The target is a DNA polymerase beta domain protein region from Bacillota.

Target sequence: MVRLSRIPEKININSHIKDIQNYFSNRAEIAAAFLFGSYGTQYQTPLSDVDIAILYIPGTPVDIKNQLEIMSDLADITGEEDINVVVLNKAPLTVQFEVLKTGKILVKKELYLEDFHEYVCKRYADFKIDLDQFNADYDSALREVYLSGQSG

Starting minibinder sequence: SEEDELLRAIARTGVKALFEAAEARIEEAGDPDAEERRRRAREELVEIAGSGAPSTREKQRALKLLLFLIRLMPKKEDRERFLDRLQEQIRAAQ

A model of the two together, with the target as the first chain:
Amino acid sequence: MVRLSRIPEKININSHIKDIQNYFSNRAEIAAAFLFGSYGTQYQTPLSDVDIAILYIPGTPVDIKNQLEIMSDLADITGEEDINVVVLNKAPLTVQFEVLKTGKILVKKELYLEDFHEYVCKRYADFKIDLDQFNADYDSALREVYLSGQSG
Amino acid sequence: SEEDELLRAIARTGVKALFEAAEARIEEAGDPDAEERRRRAREELVEIAGSGAPSTREKQRALKLLLFLIRLMPKKEDRERFLDRLQEQIRAAQ
């Protein structure tokens, strides 16, 4: 695995946080942004990336070029090349929930984040119910096979 | 997805076109560690782009590798022009 930065030490962007917040505040299409993942936790290693999640305002016509431009601007601001940007609008539900639960808010605008949070929590509750039912049905089927073989 | 179309565009058009101007710029630096990181980043990007079924993690890695290489262009205007051309290739494939 190739570390893109030449410095084999933990990434530290703490002195740049206000500049990052200002950057996202000034981008009209960004509804919210988060710092999440291992950064600043006991699990951060010299090989750990900085994980940033963004939420675009609903209906914004953005593309991968927009995402790459944001990544490039963050590299300019921080001097770090190992920054991932996750687009919450298109991320899997489990990633959306993780970011909302454990992420640190960098920016939020108006009520976009609250609306997104409500949407994700509703969908996650439905997902959890379906998963719990599948696991219960599977466990019951395994127990019936075991008990039948034992009795028989 | 747009990531899948991006990787296919990289595989089709080749890494050469992506890096020609950036390589000329970097030769002046003369830092062998930087040249090795660039060479390995290029090789890894080509490998992911040619894999046929990259994982979500590999796609995220490929975006970082692509950006690392693009940012070797010192002028922001050149980086923007490259991204515009790349987006045009993605749209043309759709």

All structures and binding effects described here are computed predictions, not measurements.

## Mutant 1: R71H, Q87S

Problem: The template, meaning the best binder so far, is at first the starting design. Its R71 hydrogen-bonds to target S72, packs on S72 and A75, and forms a salt bridge with D76, while its Q87 rests on target D63. What do R71H and Q87S do?

Solution: Computed binding goes down. H71 reaches only target S72, S87 just grazes target K65, and binder R91 loses its salt bridge to target D63. Shorter side chains probably serve these acidic spots less well.

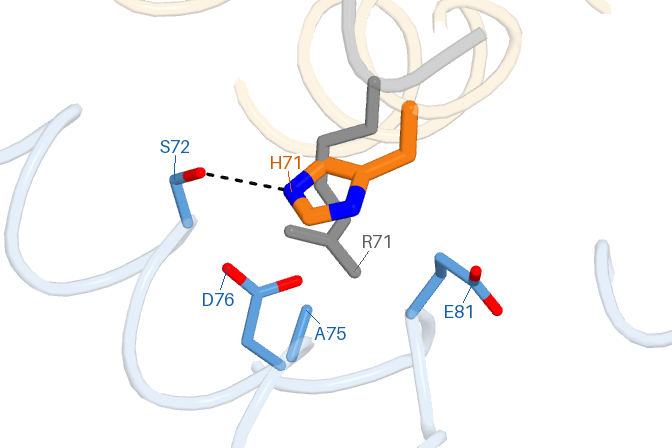
R71H beside target S72, A75, D76 and E81, with the old side chain gray, the new one orange and target residues blue. In every panel, a dashed line is a polar contact in that particular model; some don't hold up in repeat predictions, and the text doesn't count them.

## Mutant 2: E2Q, E77A, Q89Y

Problem: Binder E2 packs on target D63 and I64, hydrogen-bonds to the I64 backbone and pairs with K90. Binder E77 and Q89 make no steady contact. How do E2Q, E77A and Q89Y fare?

Solution: Computed binding drops sharply, and no reliable pose emerges. Without one, the contacts cannot show which mutation is responsible.

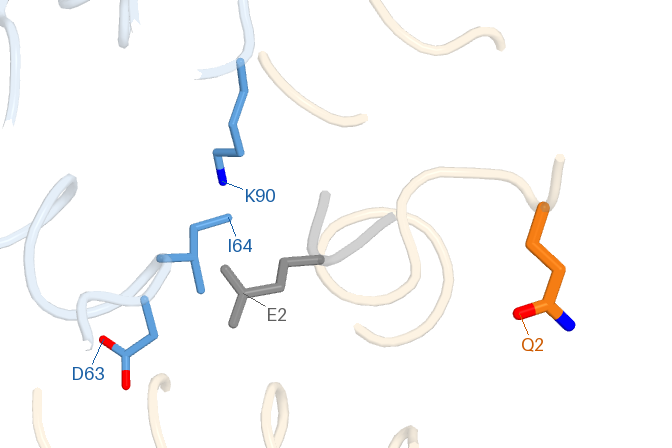
E2Q overlaid on the template's pose, near target D63, I64 and K90.

## Mutant 3: F68Y, R71L

Problem: On binder helix 4, F68 lies against target L4 and E81, and R71 spans target S72, A75 and D76. What follows from F68Y with R71L?

Solution: Computed binding goes far down, leaving the pose uncertain. Leucine cannot form a salt bridge with target D76, a plausible cause, though tyrosine's added hydroxyl may also matter.

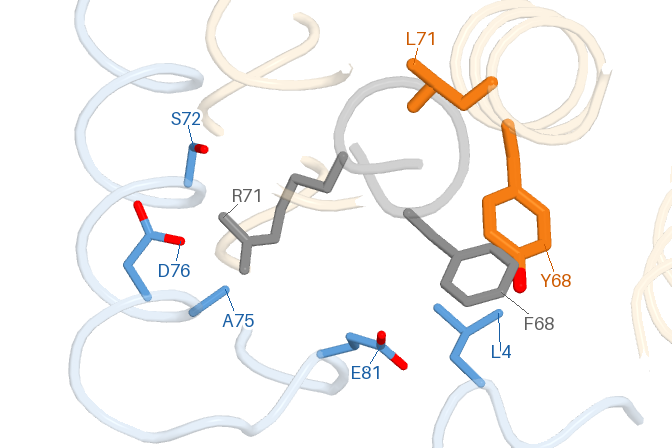
F68Y and R71L overlaid on the template's pose, with target L4, S72, A75, D76 and E81.

## Mutant 4: F68M, R71V

Problem: What if F68M replaces the ring against target L4 and E81, while R71V replaces the partner of target D76?

Solution: The result is a steep fall in computed binding, with no dependable pose. Every R71 replacement removes a long, positive side chain, which suggests that it matters, although none is tested alone.

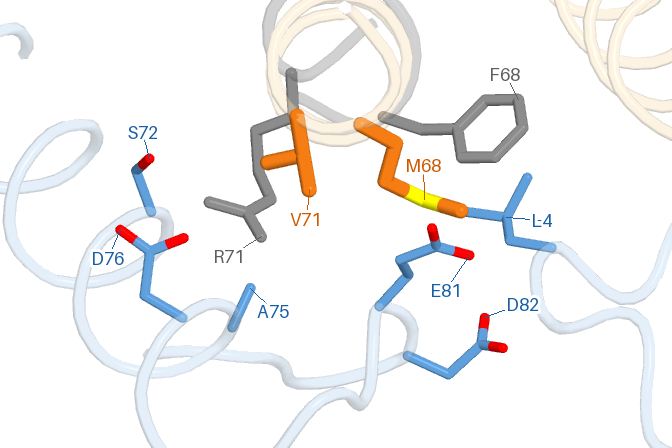
F68M and R71V overlaid on the template's pose, with target L4, S72, D76, E81 and D82.

## Mutant 5: D31A, I90F

Problem: Binder D31 sits in a loop without steady target contact, and I90, on helix 5, brushes target I64. What comes of D31A and I90F?

Solution: Computed binding declines. Neither new residue holds a contact, and binder Q87 comes off target D63. An aromatic ring may fit poorly at position 90.

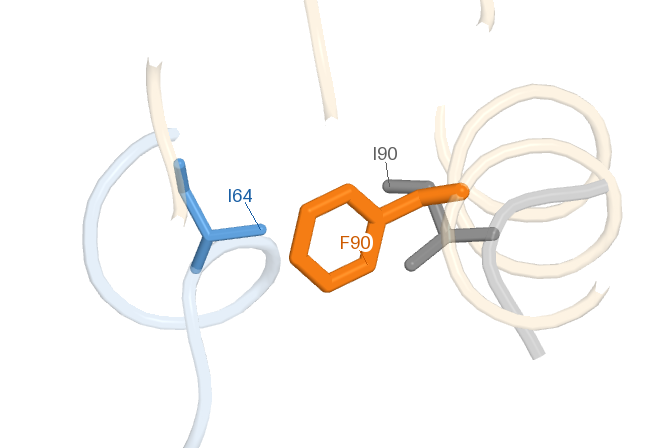
I90F near target I64.

## Mutant 6: L67V, I90V

Problem: Binder L67 packs on target M71 and S72, while I90 lightly touches target I64. How does the interface respond to L67V and I90V?

Solution: Computed binding goes far up, and this mutant becomes the template. V67 keeps both contacts and adds target L68, which binder L66 now meets too. V90 still only grazes target I64. Smaller side chains may let the hydrophobic surfaces settle together, even though binder R71 loses its hydrogen bonds to target S72.

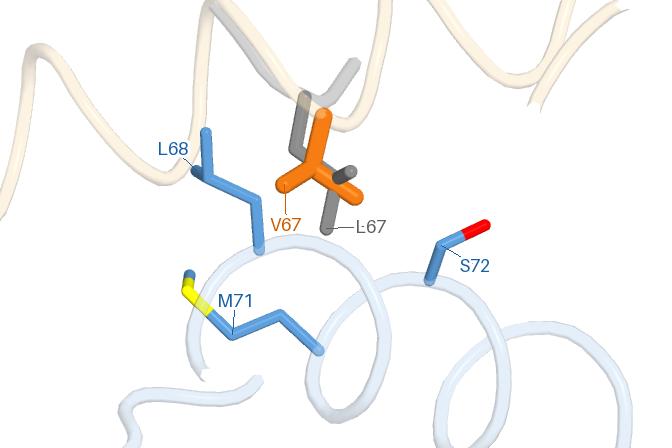
L67V with target L68, M71 and S72.

## Mutant 7: G52P, V90L

Problem: Binder G52 is a loop residue with no steady contact, and V90 skims target I64. Do G52P and V90L matter?

Solution: Computed binding holds level, so the template stays. L90 skims target I64 too, and binder Q87 swaps a hydrogen bond to the target K65 backbone for one to D63. Position 90 apparently tolerates either aliphatic residue.

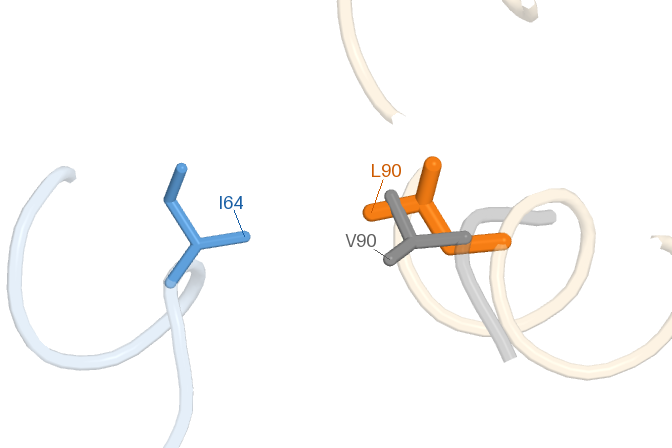
V90L near target I64.

## Mutant 8: R37E, A41K

Problem: On binder helix 3, R37 hydrogen-bonds to the target L4 backbone and lies near the like charge of target R6. Binder A41 has no steady partner. What do R37E and A41K bring?

Solution: Computed binding barely moves, and neither is kept. K41 forms a salt bridge with target E81, but E37 puts a negative charge near that same residue, and binder R61 lets go of target M1 and V2. Gains and losses may cancel.

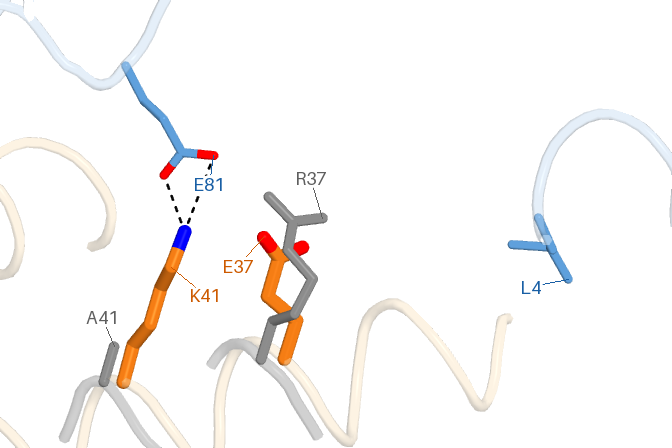
R37E and A41K with target L4 and E81.

## Mutant 9: E2F, E3Q

Problem: On binder helix 1, E2 packs on target D63 and I64 and bonds to the I64 backbone, while E3 now pairs with target K90. What is the effect of E2F and E3Q?

Solution: Computed binding is essentially unchanged, as is the template. F2 spreads over target V62, D63, I64 and Q67, but the backbone bond and salt bridge vanish. Broader packing perhaps offsets those polar losses.

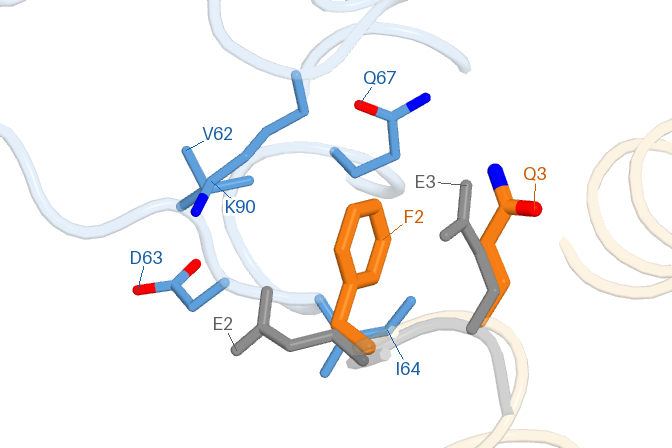
E2F and E3Q with target V62, D63, I64, Q67 and K90.

## Mutant 10: E2Q, L72S

Problem: Binder E2 sits against target D63 and I64, and L72 has no steady contact. What happens when E2Q is paired with L72S?

Solution: Computed binding goes up, giving a new template. Q2 keeps the bond to the target I64 backbone and adds packing on V62, while binder R37 pairs with target E81. A neutral amide may suit the neighborhood of acidic target D63. Yet E2Q is also in mutant 2, so its partner mutations or the template evidently matter.

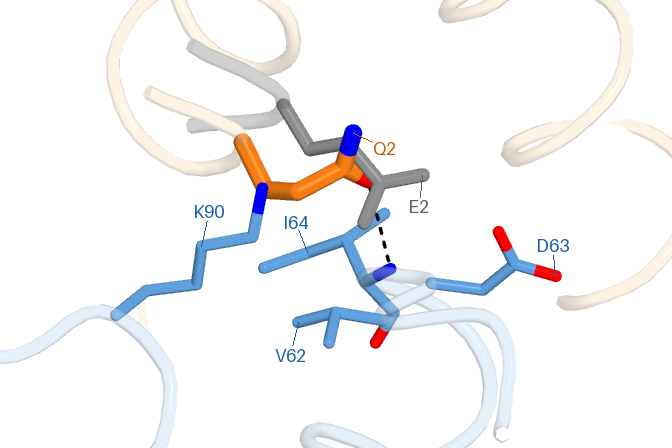
E2Q with target V62, D63, I64 and K90.

## Mutant 11: V67I, L86E

Problem: Binder V67 nestles against target L68, M71 and S72, and L86 lies at the edge of target L68. Where do V67I and L86E lead?

Solution: Computed binding plunges, and no trustworthy pose is found. Isoleucine may crowd a snug site, or glutamate may bring charge too near a hydrophobic patch.

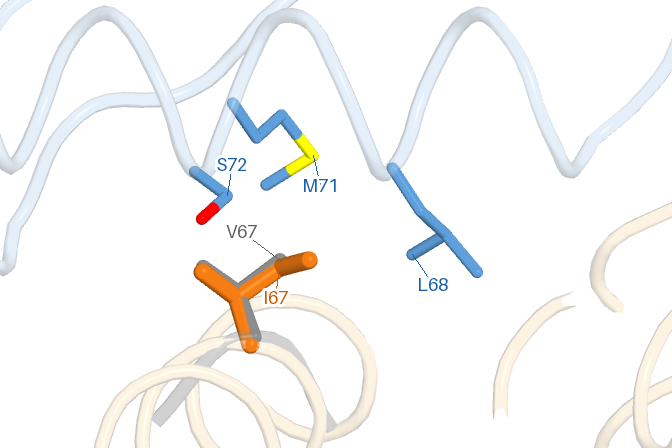
V67I overlaid on the template's pose, with target L68, M71 and S72.

## Mutant 12: T56A, E80Q

Problem: Binder T56 has no steady contact, and E80 is near the like charge of target E69. What do T56A and E80Q change?

Solution: Computed binding stays about the same, and the template stands. Q80 brushes target K65 and E69, and binder Q60 gains packing on target N84, while a few other contacts lapse. The repulsion from E80 seems to cost little.

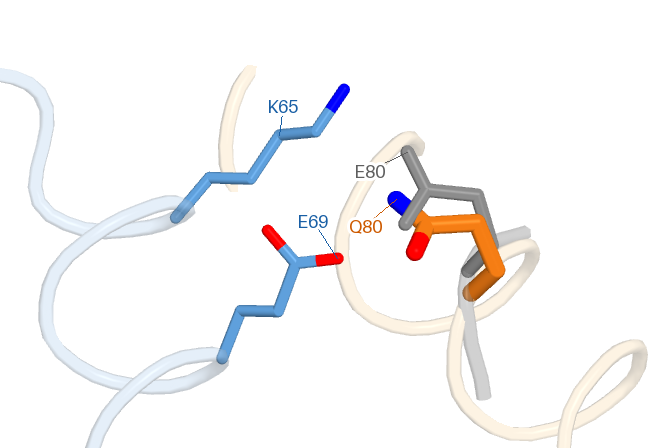
E80Q with target K65 and E69.

## Mutant 13: K16E, L45I, Q60R

Problem: Binder K16 and L45 lack steady contacts, while Q60, on helix 4, just reaches target N84. How do K16E, L45I and Q60R perform?

Solution: Computed binding rises, and all three enter the template. R60 packs on target N84, and binder E3 gains a hydrogen bond to target Q67, though binder Q2 loses its backbone bond and V67 leaves target L68. Arginine's reach may help, but mutant 12 gains similar packing without benefit, so the contacts leave the rise partly unexplained.

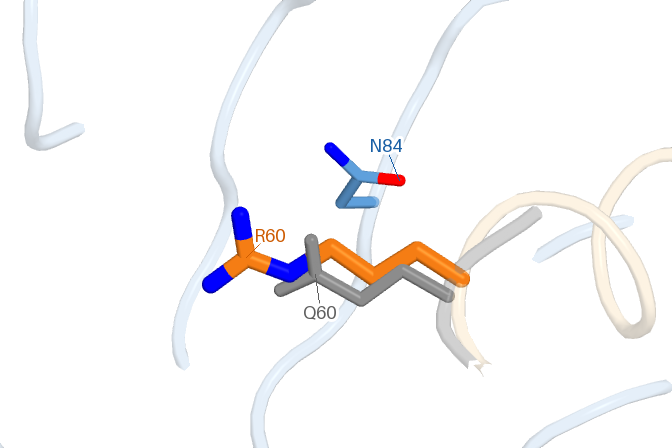
Q60R beside target N84.

## Mutant 14: E3D, R37Y

Problem: Binder E3 hydrogen-bonds to target Q67, and R37 forms a salt bridge with target E81. What results from E3D and R37Y?

Solution: Computed binding goes down steeply, and both are dropped. The shorter D3 hardly reaches target Q67, and Y37 packs on target L4, leaving E81 to binder R71. Binder contacts with target V2, I64 and L68 are also lost, suggesting a wider shift in fit.

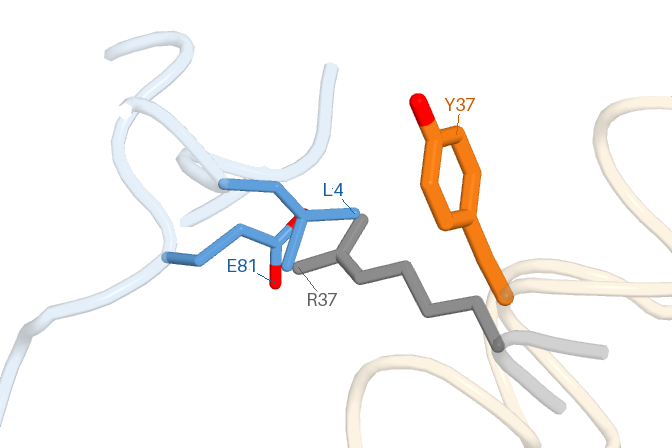
R37Y with target L4 and E81.

## Mutant 15: Q87K, V90W

Problem: Binder Q87 packs on target D63 and K65 and bonds to the K65 backbone, while V90 grazes target I64. What do Q87K and V90W do?

Solution: A large fall in computed binding leaves the template in place. K87 trades the backbone bond for a salt bridge with target D63, W90 finds no steady contact, and binder L63 leaves target L68. As with F90, a bulky ring may be the trouble.

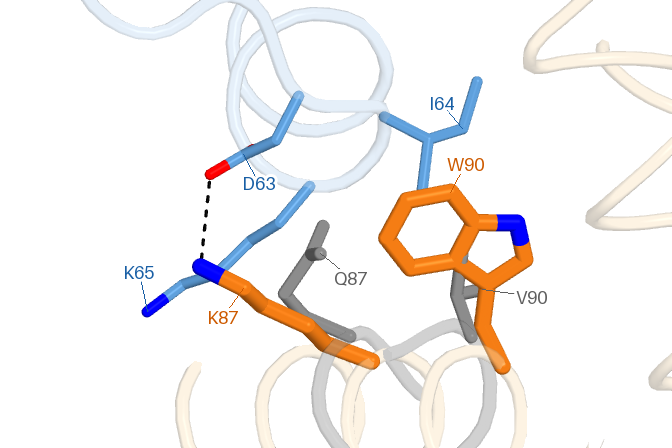
Q87K and V90W with target D63, I64 and K65.

## Mutant 16: Q2M, L6I, L83A

Problem: Binder Q2 covers target V62, D63 and I64, L6 packs on target I64, and L83 lies across target K65, L68 and E69. How do Q2M, L6I and L83A fare?

Solution: Computed binding goes down, and none is kept. M2 adds target Q67 and I6 retains target I64, but A83 scarcely touches the target, and binder K64 loses its salt bridge to target D82. Lost packing at position 83 is a plausible cause.

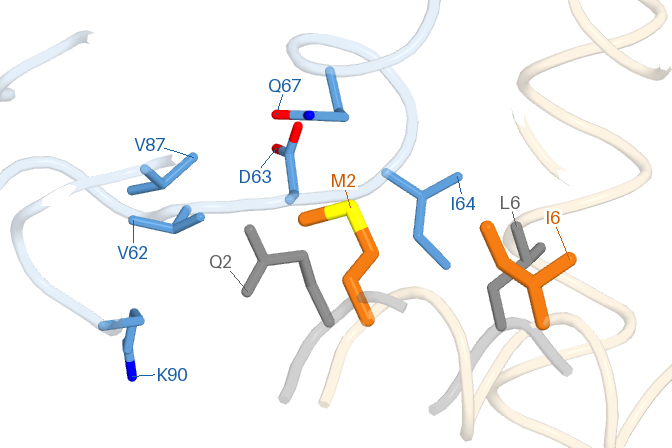
Q2M and L6I with target V62, D63, I64, Q67, V87 and K90.

## The final design

Mutant 13 is the best overall, with a confidently modelled interface and computed binding far above the start. It carries E2Q, K16E, L45I, Q60R, L67V, L72S and I90V.

Final sequence: SQEDELLRAIARTGVEALFEAAEARIEEAGDPDAEERRRRAREEIVEIAGSGAPSTREKRRALKLLVFLIRSMPKKEDRERFLDRLQEQVRAAQ

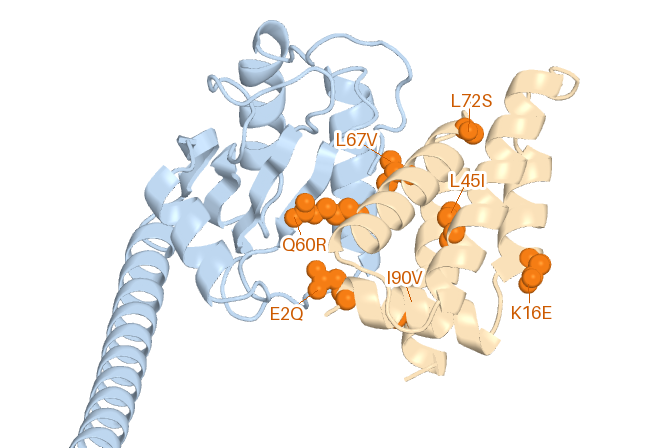
The final complex, with the target pale blue, the binder pale orange and side chains that differ from the start as orange spheres.

## What this target wants

The predictions favor a hydrophobic center, with binder L63, L66, V67 and L83 against target L68 and M71, and compact valine at position 67. Nearby, binder Q2 and L6 cover target I64, E3 reaches target Q67, and Q87 meets target D63 and K65.

Around this center, they favor long, complementary charges: binder R71 and R79 for target D76, binder K64 for target D49 and D82, binder R37 for target E81, and binder D84 for target K65. Binder R60 adds packing on target N84.

The predictions argue against replacing binder R71, placing an aromatic ring at position 90, shrinking L83, or combining V67I with L86E or E3D with R37Y. Since every mutant carries several mutations, these preferences for individual positions remain inferences.